The target is fatty acid binding protein 6 from the spiny-rayed fishes (Acanthomorphata). Its site combines the end of a helix, a loop bearing leucines and lysines, and neighbouring strands and turns.

Target sequence: MAFTGKYELESQENYEEFLEAIGLLKAKTDHKVVTEVVQDGNNFTWTQTIPNWTWSNSFTVGQECELATMTGAKFTAPVTMEGDKISIQFPQYHFTAEILEDKLVMNCITPGEKGVTLKRVSKRI

The starting design is a helical minibinder of 81 residues: DRFDENFRNVRELMRQHDADDAYSIFSFELNFMRFYLNARGRRILRRFKRRLRRMEDASKEELLRYYDEASRRLARLLRAQ

Modelled complex:
């Protein structure tokens, strides 16, 4: 249950560069971001909300899961956890999430030498 | 058929948002599709991306019409490979 909670984004790095790298070219960037996680054992429901946009996935650590991108396109990937860090390979980037000092820390890493790493730190609310 | 649902879901998201968001959603979907197409399909995808870059000021209606054209072509490419 370490992840269960509601989090509000407090700082991030490379957000606009990351949006460009994944093709969200005219996306709005000045908004509140709330993440809600419900964890029951290995089962997760992960919901991100911004004004007028909700993105949610349910998945099980240790299994191949059907997941949706932020635009609703579905794909299948394994969801793993090493120690306390969740890892998921999205088609365009690698996602990780962990709790550090009671904050939700997420990284989205695009591939290649010139890859972009979006880092998000969200405070429990 | 497995991608037809994706194309419909993405179209609905475009419809629910303003033109700037719809443009971004469309651009994202083209980048997503790159990972599922063979080399021939990716060459055709690049043509769709080039056209979309010229549509930064297009209305949402124009974007949805072009999305319908692009998604139909991409669906055919996926079935053929």
């Amino acid at each position: 249950m370490a992840f269960t909670g509601k989090y509000e984004l407090e700082s991030q790095e490379n957000y606009e560069e990351f949006l460009e790298a994944i093709g969200l070219l005219k996306a709005k960037t000045d908004h509140k971001v709330v993440t809600e996680v419900v964890q029951d054992g290995n089962n997760f429901t992960w919901t991100q909300t911004i004004p007028n946009w909700t993105w949610s996935n349910s998945f099980t650590v240790g299994q191949e899961c059907e997941l949706a991108t932020m635009t609703g396109a579905k794909f299948t990937a394994p969801v793993t956890m090493e120690g306390d860090k969740i890892s998921i390979q999205f088609p365009q980037y690698h996602f990780t999430a962990e709790i550090l000092e009671d904050k939700l820390v997420m990284n989205c890493i695009t591939p290649g030498e010139k890859g972009v790493t979006l880092k998000r730190v969200s405070k429990r609310i | 058929d497995r991608f037809d649902e994706n194309f419909r879901n993405v179209r609905e998201l475009m419809r629910q948002h303003d033109a700037d968001d719809a443009y971004s959603i469309f651009s994202f979907e083209l980048n997503f599709m790159r990972f599922y197409l063979n080399a021939r399909g990716r060459r055709i995808l690049r043509r769709f991306k080039r056209r979309l870059r010229r549509m930064e000021d297009a209305s949402k209606e124009e974007l949805l019409r072009y999305y319908d054209e692009a998604s139909r072509r991409l669906a055919r490419l996926l079935r053929a490979q």

All complexes here are modelled, and every binding outcome is a prediction drawn from them, not a measurement. Each candidate edits the best binder so far, called the parent sequence, and is compared with it.

## Candidate 1: position 25

In this model, Ile25 to Ala appears to leave the binder better at binding. In the binder's second helix, isoleucine rests against target Trp53 and Thr71, whereas alanine only grazes Thr71. Elsewhere, binder Arg2 gains a hydrogen bond to target Thr76. The smaller side chain may let the helix settle more comfortably, and it joins the parent sequence.

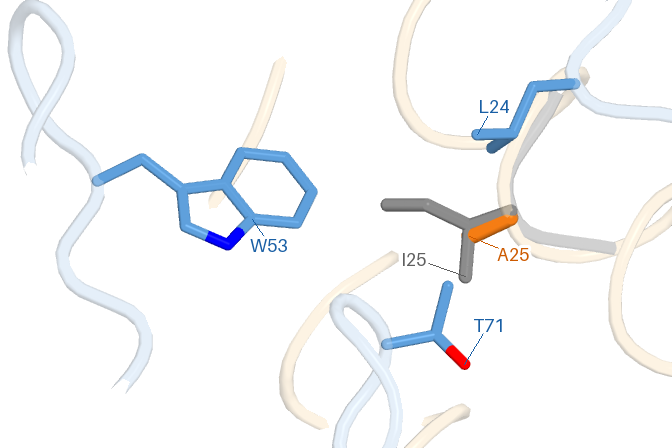
Ile25 to Ala near target Leu24, Trp53 and Thr71, with the old side chain gray, the new one orange and target residues blue. In every panel, a dashed line is a polar contact in that particular model; only those that persist from model to model count as bonds in the text.

## Candidate 2: position 17

Carrying His17 to Tyr, the binder is predicted to attach far less firmly. Either ring at this loop position lies against target Trp53, while binder Ser24 loses its hydrogen bond to the target's Leu25 backbone. These small changes do not explain so large a loss.

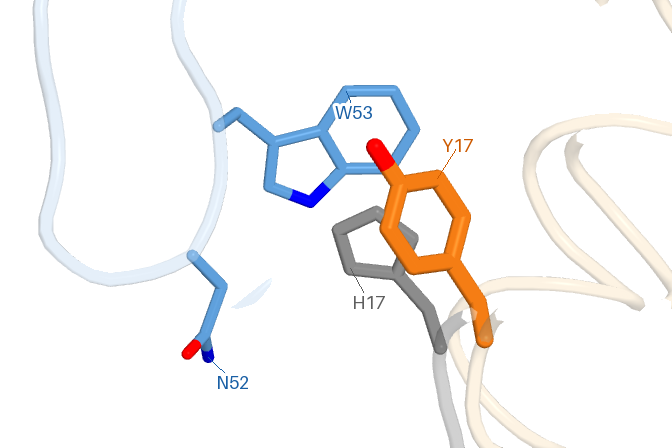
His17 to Tyr beside target Asn52 and Trp53.

## Candidate 3: positions 6, 13 and 25

With Asn6 to Asp, Leu13 to Lys and Ala25 to Ile, computed affinity decreases. Asp6 keeps the asparagine's contacts, Lys13 retains target Trp53 but loses Thr71, and Ile25 regains its earlier packing. Undoing the favourable alanine plausibly contributes, as may placing a charge where leucine sat.

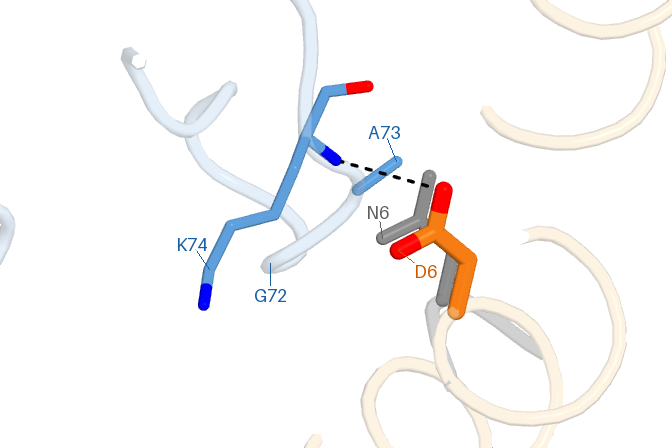
Asn6 to Asp beside target Gly72, Ala73 and Lys74.

## Candidate 4: position 18

The Asp18 to Met variant is expected to lose much affinity. The loop aspartate forms a salt bridge with target Lys28, but uncharged methionine finds no lasting partner. Binder Arg2 also loses its bond to target Thr76, though the missing charge pair is the likeliest cause.

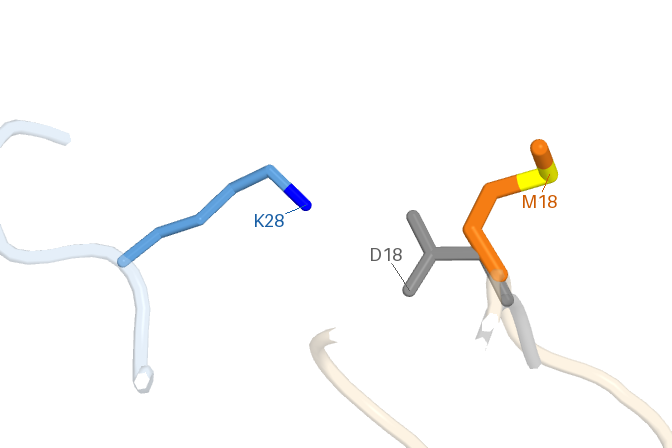
Asp18 to Met with target Lys28.

## Candidate 5: positions 20, 21 and 31

Together, Asp20 to Glu, Asp21 to Trp and Asn31 to Tyr appear highly detrimental to predicted binding. In the parent sequence, the aspartates pair with target Lys26 and Lys28, and Asn31 hydrogen-bonds to the target's Ile22 backbone. The candidate cannot be placed reliably, so its new contacts are unknown.

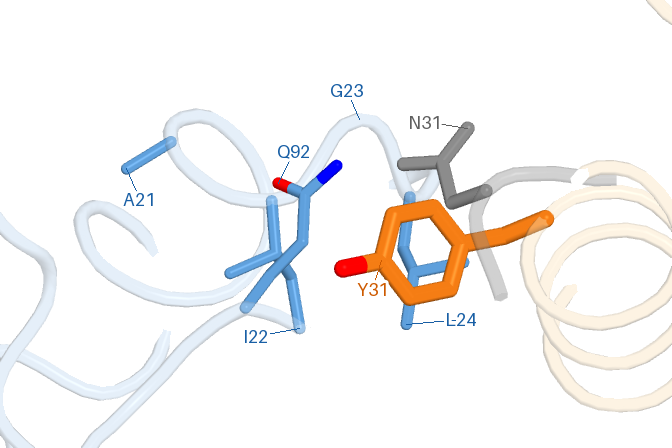
Asn31 to Tyr near target Ile22, Gly23 and Gln92.

## Candidate 6: positions 21, 31 and 35

Introduced into the parent sequence, Asp21 to Tyr, Asn31 to Asp and Phe35 to Tyr produce a large loss in modelled binding. Tyr21 trades the salt bridge with target Lys28 for contact with target Trp53. Asp31, lacking an amide donor, loses the bond to the target's Ile22 backbone. Tyr35 packs as before, so the lost polar links are the likelier causes.

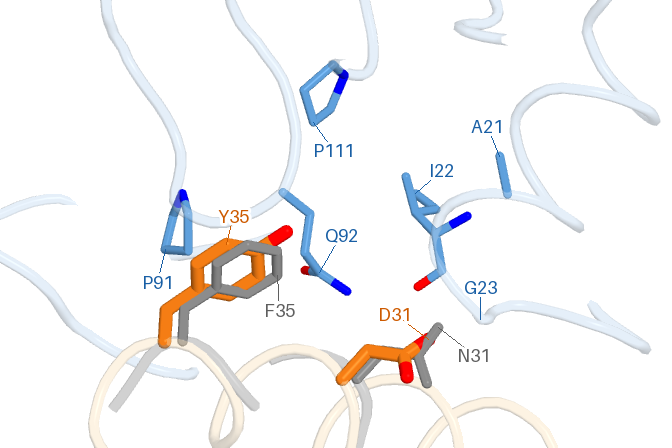
Asn31 to Asp and Phe35 to Tyr near target Ile22, Pro91 and Gln92.

## Candidate 7: positions 2, 24 and 35

In this model, Arg2 to Lys, Ser24 to Ile and Phe35 to Gln leave the binder far worse at binding. Lys2 stays positive yet loses target Glu66 and Thr76. Ile24 leans on the target loop but has no hydroxyl to bond with its Leu25 backbone. Gln35 keeps target Pro91 and loses Gln92. Any of these could contribute.

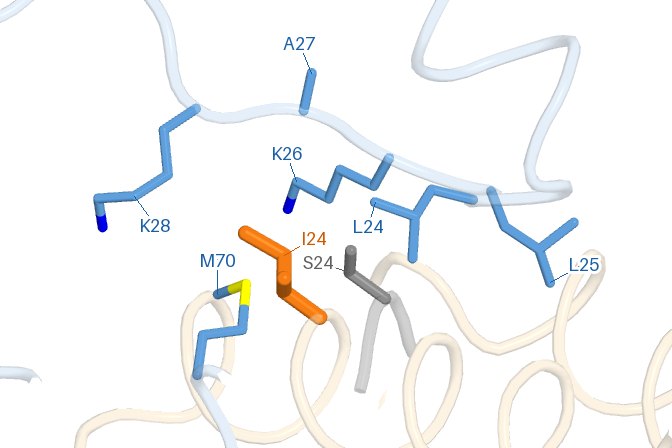
Ser24 to Ile along target Leu24 through Lys28.

## Candidate 8: position 2

Carrying Arg2 to Trp, the binder is expected to attach less firmly. From the first helix, arginine makes a salt bridge to target Glu66 and a hydrogen bond to target Thr76. Tryptophan holds no stable contact, suggesting that bulk cannot replace arginine's far-reaching charged group.

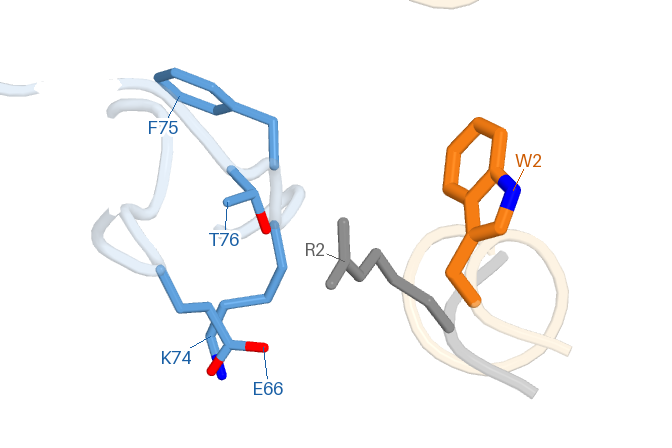
Arg2 to Trp near target Glu66, Lys74 and Thr76.

## Candidate 9: positions 27, 31 and 36

With Ser27 to Lys, Asn31 to Trp and Tyr36 to Trp, predicted affinity falls steeply. Ser27 and Asn31 originally bond to the target backbone at Gly23 and Ile22, and Tyr36 meets target Pro91. No dependable arrangement emerges for the candidate, so crowding by the larger residues is only a guess.

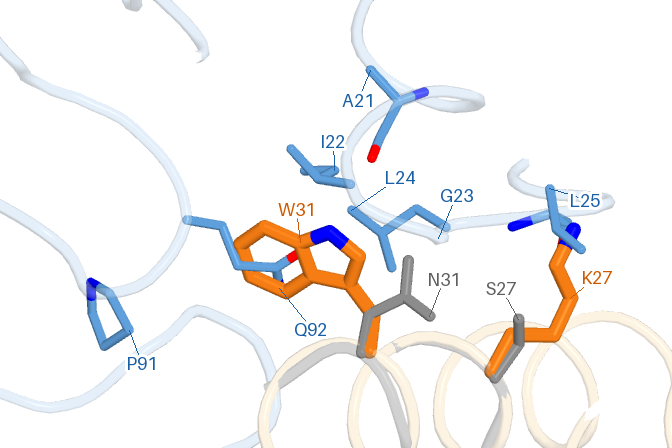
Asn31 to Trp and Ser27 to Lys, overlaid on the parent sequence's pose near target Ile22, Gly23 and Leu25.

## Candidate 10: positions 23, 24 and 27

The variant with Tyr23 to Trp, Ser24 to Tyr and Ser27 to Met is predicted to lose much affinity. Trp23 gives up target Leu25, Tyr24 shifts its backbone bonding to target Lys26 and Ala27, and Met27 loses the bond to target Gly23. Binder Asp20 also loses its salt bridge. Larger residues probably disturb the close fit against this loop.

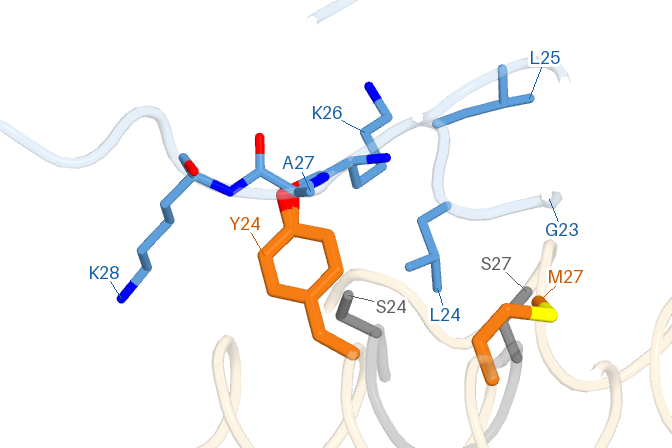
Ser24 to Tyr and Ser27 to Met along target Gly23 through Lys28.

## Candidate 11: positions 1, 67 and 70

Asp1 to Ser, Tyr67 to Phe and Ala70 to Val appear inconsequential for modelled binding. These positions, at the binder's amino terminus and in its fourth helix, make no lasting target contact before or after. The edits are not kept.

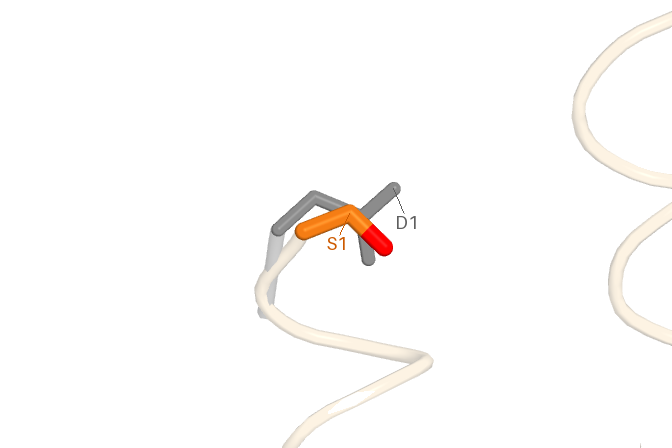
Asp1 to Ser, with no target residue near enough to draw.

## Candidate 12: positions 9, 32 and 36

Introduced together, Asn9 to Arg, Phe32 to Ser and Tyr36 to Phe produce a gain in predicted binding. Where asparagine only brushes the surface, Arg9 lies against target Gly72 and Lys74, despite the lysine's like charge. Ser32 exchanges broad aromatic packing for a hydrogen bond to target Gln92, and Phe36 stays on target Pro91. Binder Phe28 gains contacts with target Met70 and Gln92, hinting that the helix reseats. No edit can be credited alone, and all three enter the parent sequence.

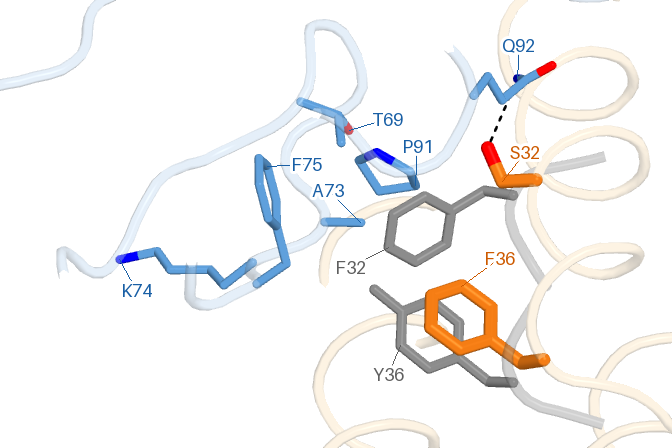
Phe32 to Ser and Tyr36 to Phe near target Phe75, Pro91 and Gln92.

## Candidate 13: positions 3, 56 and 69

In this model, Phe3 to His, Glu56 to Ala and Glu69 to Arg leave the binder better at binding. Positions 3 and 69 hold no stable target contact. Ala56 keeps a backbone hydrogen bond to target Lys26 but stops packing there, and binder Arg2 regains target Thr76. The contacts offer little explanation. All three edits carry forward.

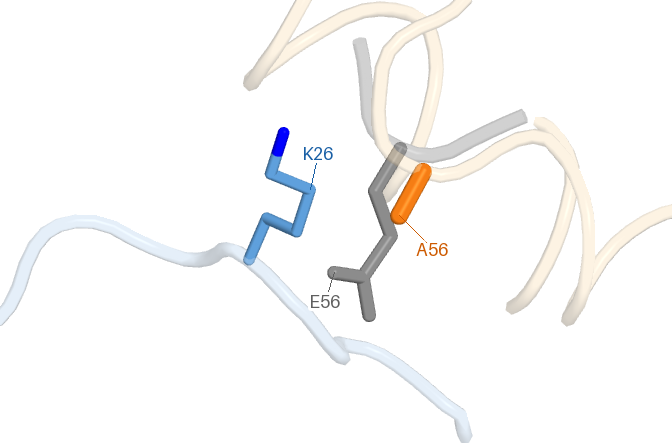
Glu56 to Ala beside target Lys26.

## Candidate 14: positions 9, 13 and 23

Carrying Arg9 to Tyr, Leu13 to Val and Tyr23 to Leu, the binder is predicted to attach much less firmly. Tyr9 loses target Gly72 and the shorter Val13 loses target Thr71, while Leu23 keeps the tyrosine's partners. Binder Phe28 also loses its backbone bond to target Gly23. A looser first helix may unsettle the second.

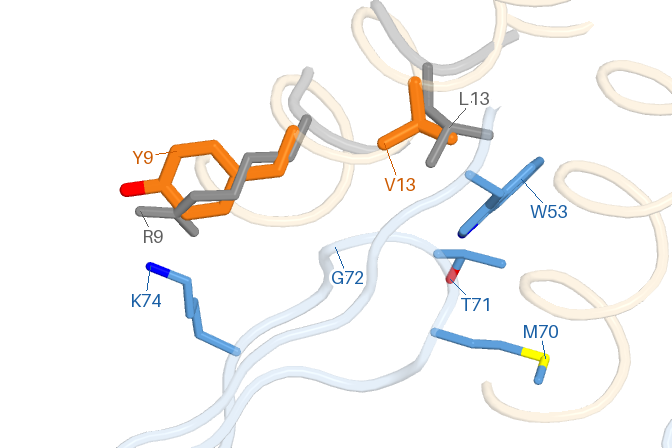
Arg9 to Tyr and Leu13 to Val near target Trp53, Thr71, Gly72 and Lys74.

## Candidate 15: positions 6, 21 and 23

With Asn6 to Tyr, Asp21 to Arg and Tyr23 to Ala, computed affinity drops sharply. The original residues respectively bond to the target's Lys74 backbone, pair with its Lys28 and cover its Leu25 and Lys26. Arg21 might repel target Lys28, but the candidate's placement is too uncertain to tell.

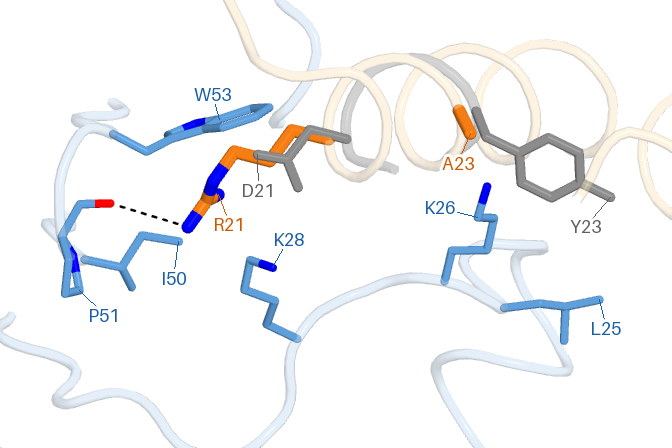
Asp21 to Arg and Tyr23 to Ala near target Leu25, Lys26, Lys28 and Trp53.

## Candidate 16: position 17

The His17 to Phe variant is expected to lose affinity. Histidine now hydrogen-bonds to the target's Asn52 backbone as well as touching its Trp53, and phenylalanine preserves only the ring contact. Taken with the tyrosine result, this suggests that a compact polar ring suits the position.

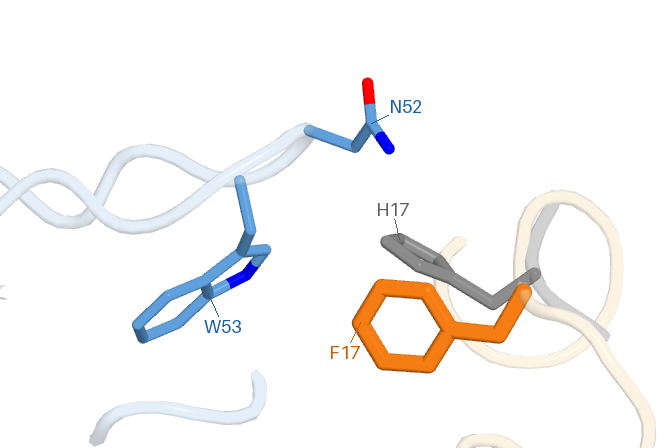
His17 to Phe beside target Asn52 and Trp53.

## Candidate 17: positions 9, 21 and 35

Arg9 to His, Asp21 to Phe and Phe35 to Met appear detrimental to predicted binding. His9 gains a bond to the target's Thr71 backbone, but Phe21 disengages and Met35 retains only target Pro91. Binder His17 and Asp18 lose their contacts too, so both salt bridges to target Lys28 vanish, probably outweighing the gains.

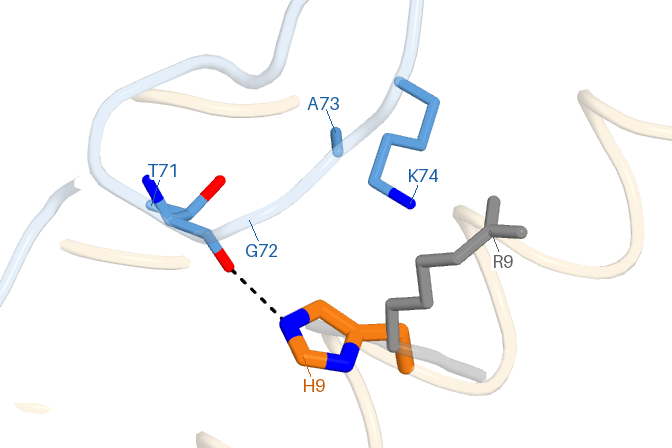
Arg9 to His beside target Thr71 through Lys74.

## Candidate 18: positions 17, 28 and 36

Introduced into the parent sequence, His17 to Gln, Phe28 to Met and Phe36 to Trp produce a large loss in modelled binding. Gln17 merely skims target Asn52, Met28 loses target Ile22, Gly23 and Thr69, and Trp36 moves from target Pro91 to Phe75. Thinner central packing may matter, though the effects cannot be separated.

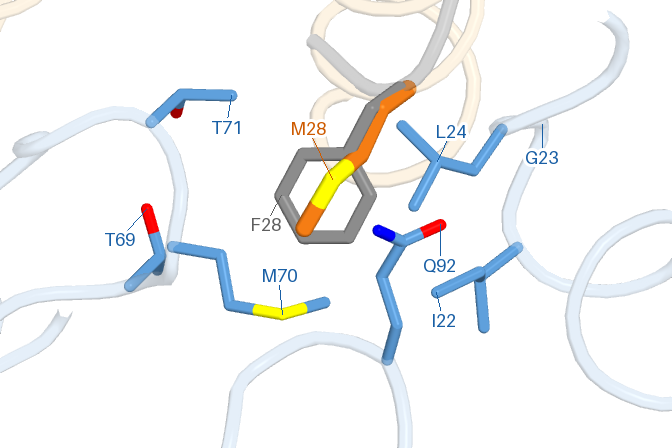
Phe28 to Met among target Ile22, Leu24, Thr69 and Met70.

## What the predictions favour

The best design is candidate 13, predicted to bind far better than the start. It carries Phe3 to His, Asn9 to Arg, Ile25 to Ala, Phe32 to Ser, Tyr36 to Phe, Glu56 to Ala and Glu69 to Arg.

Final sequence: DRHDENFRRVRELMRQHDADDAYSAFSFELNSMRFFLNARGRRILRRFKRRLRRMADASKEELLRYYDRASRRLARLLRAQ

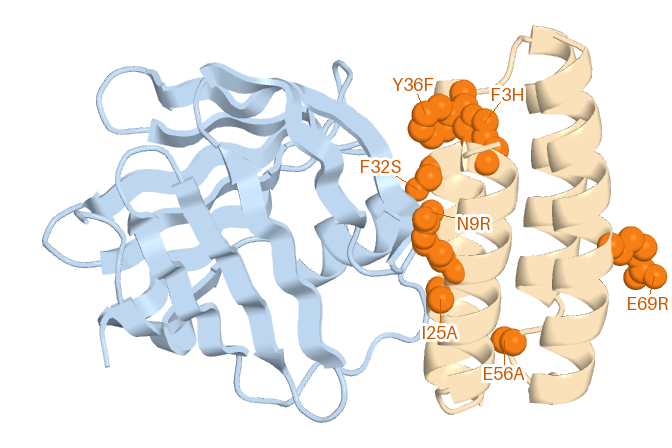
The final complex, with the target pale blue, the binder pale orange and side chains that differ from the start as orange spheres.

Single edits give the clearest guidance. The predictions favour a binder with arginine at 2 for target Glu66 and Thr76, histidine at 17 for target Asn52 and Trp53, aspartate at 18 for target Lys28, and a small residue at 25.

Combined edits support the rest more tentatively. The models prefer acidic residues at binder positions 20 and 21, facing the target's loop lysines, and compact hydrogen-bonding residues at 24, 27, 31 and 32 for its exposed backbone and Gln92. Binder Leu13, Tyr23, Phe28, Phe35 and Phe36 supply the hydrophobic packing. The changes to avoid, on these predictions, are removing the acids, trimming that packing, and putting bulky side chains where the second helix meets the target's backbone.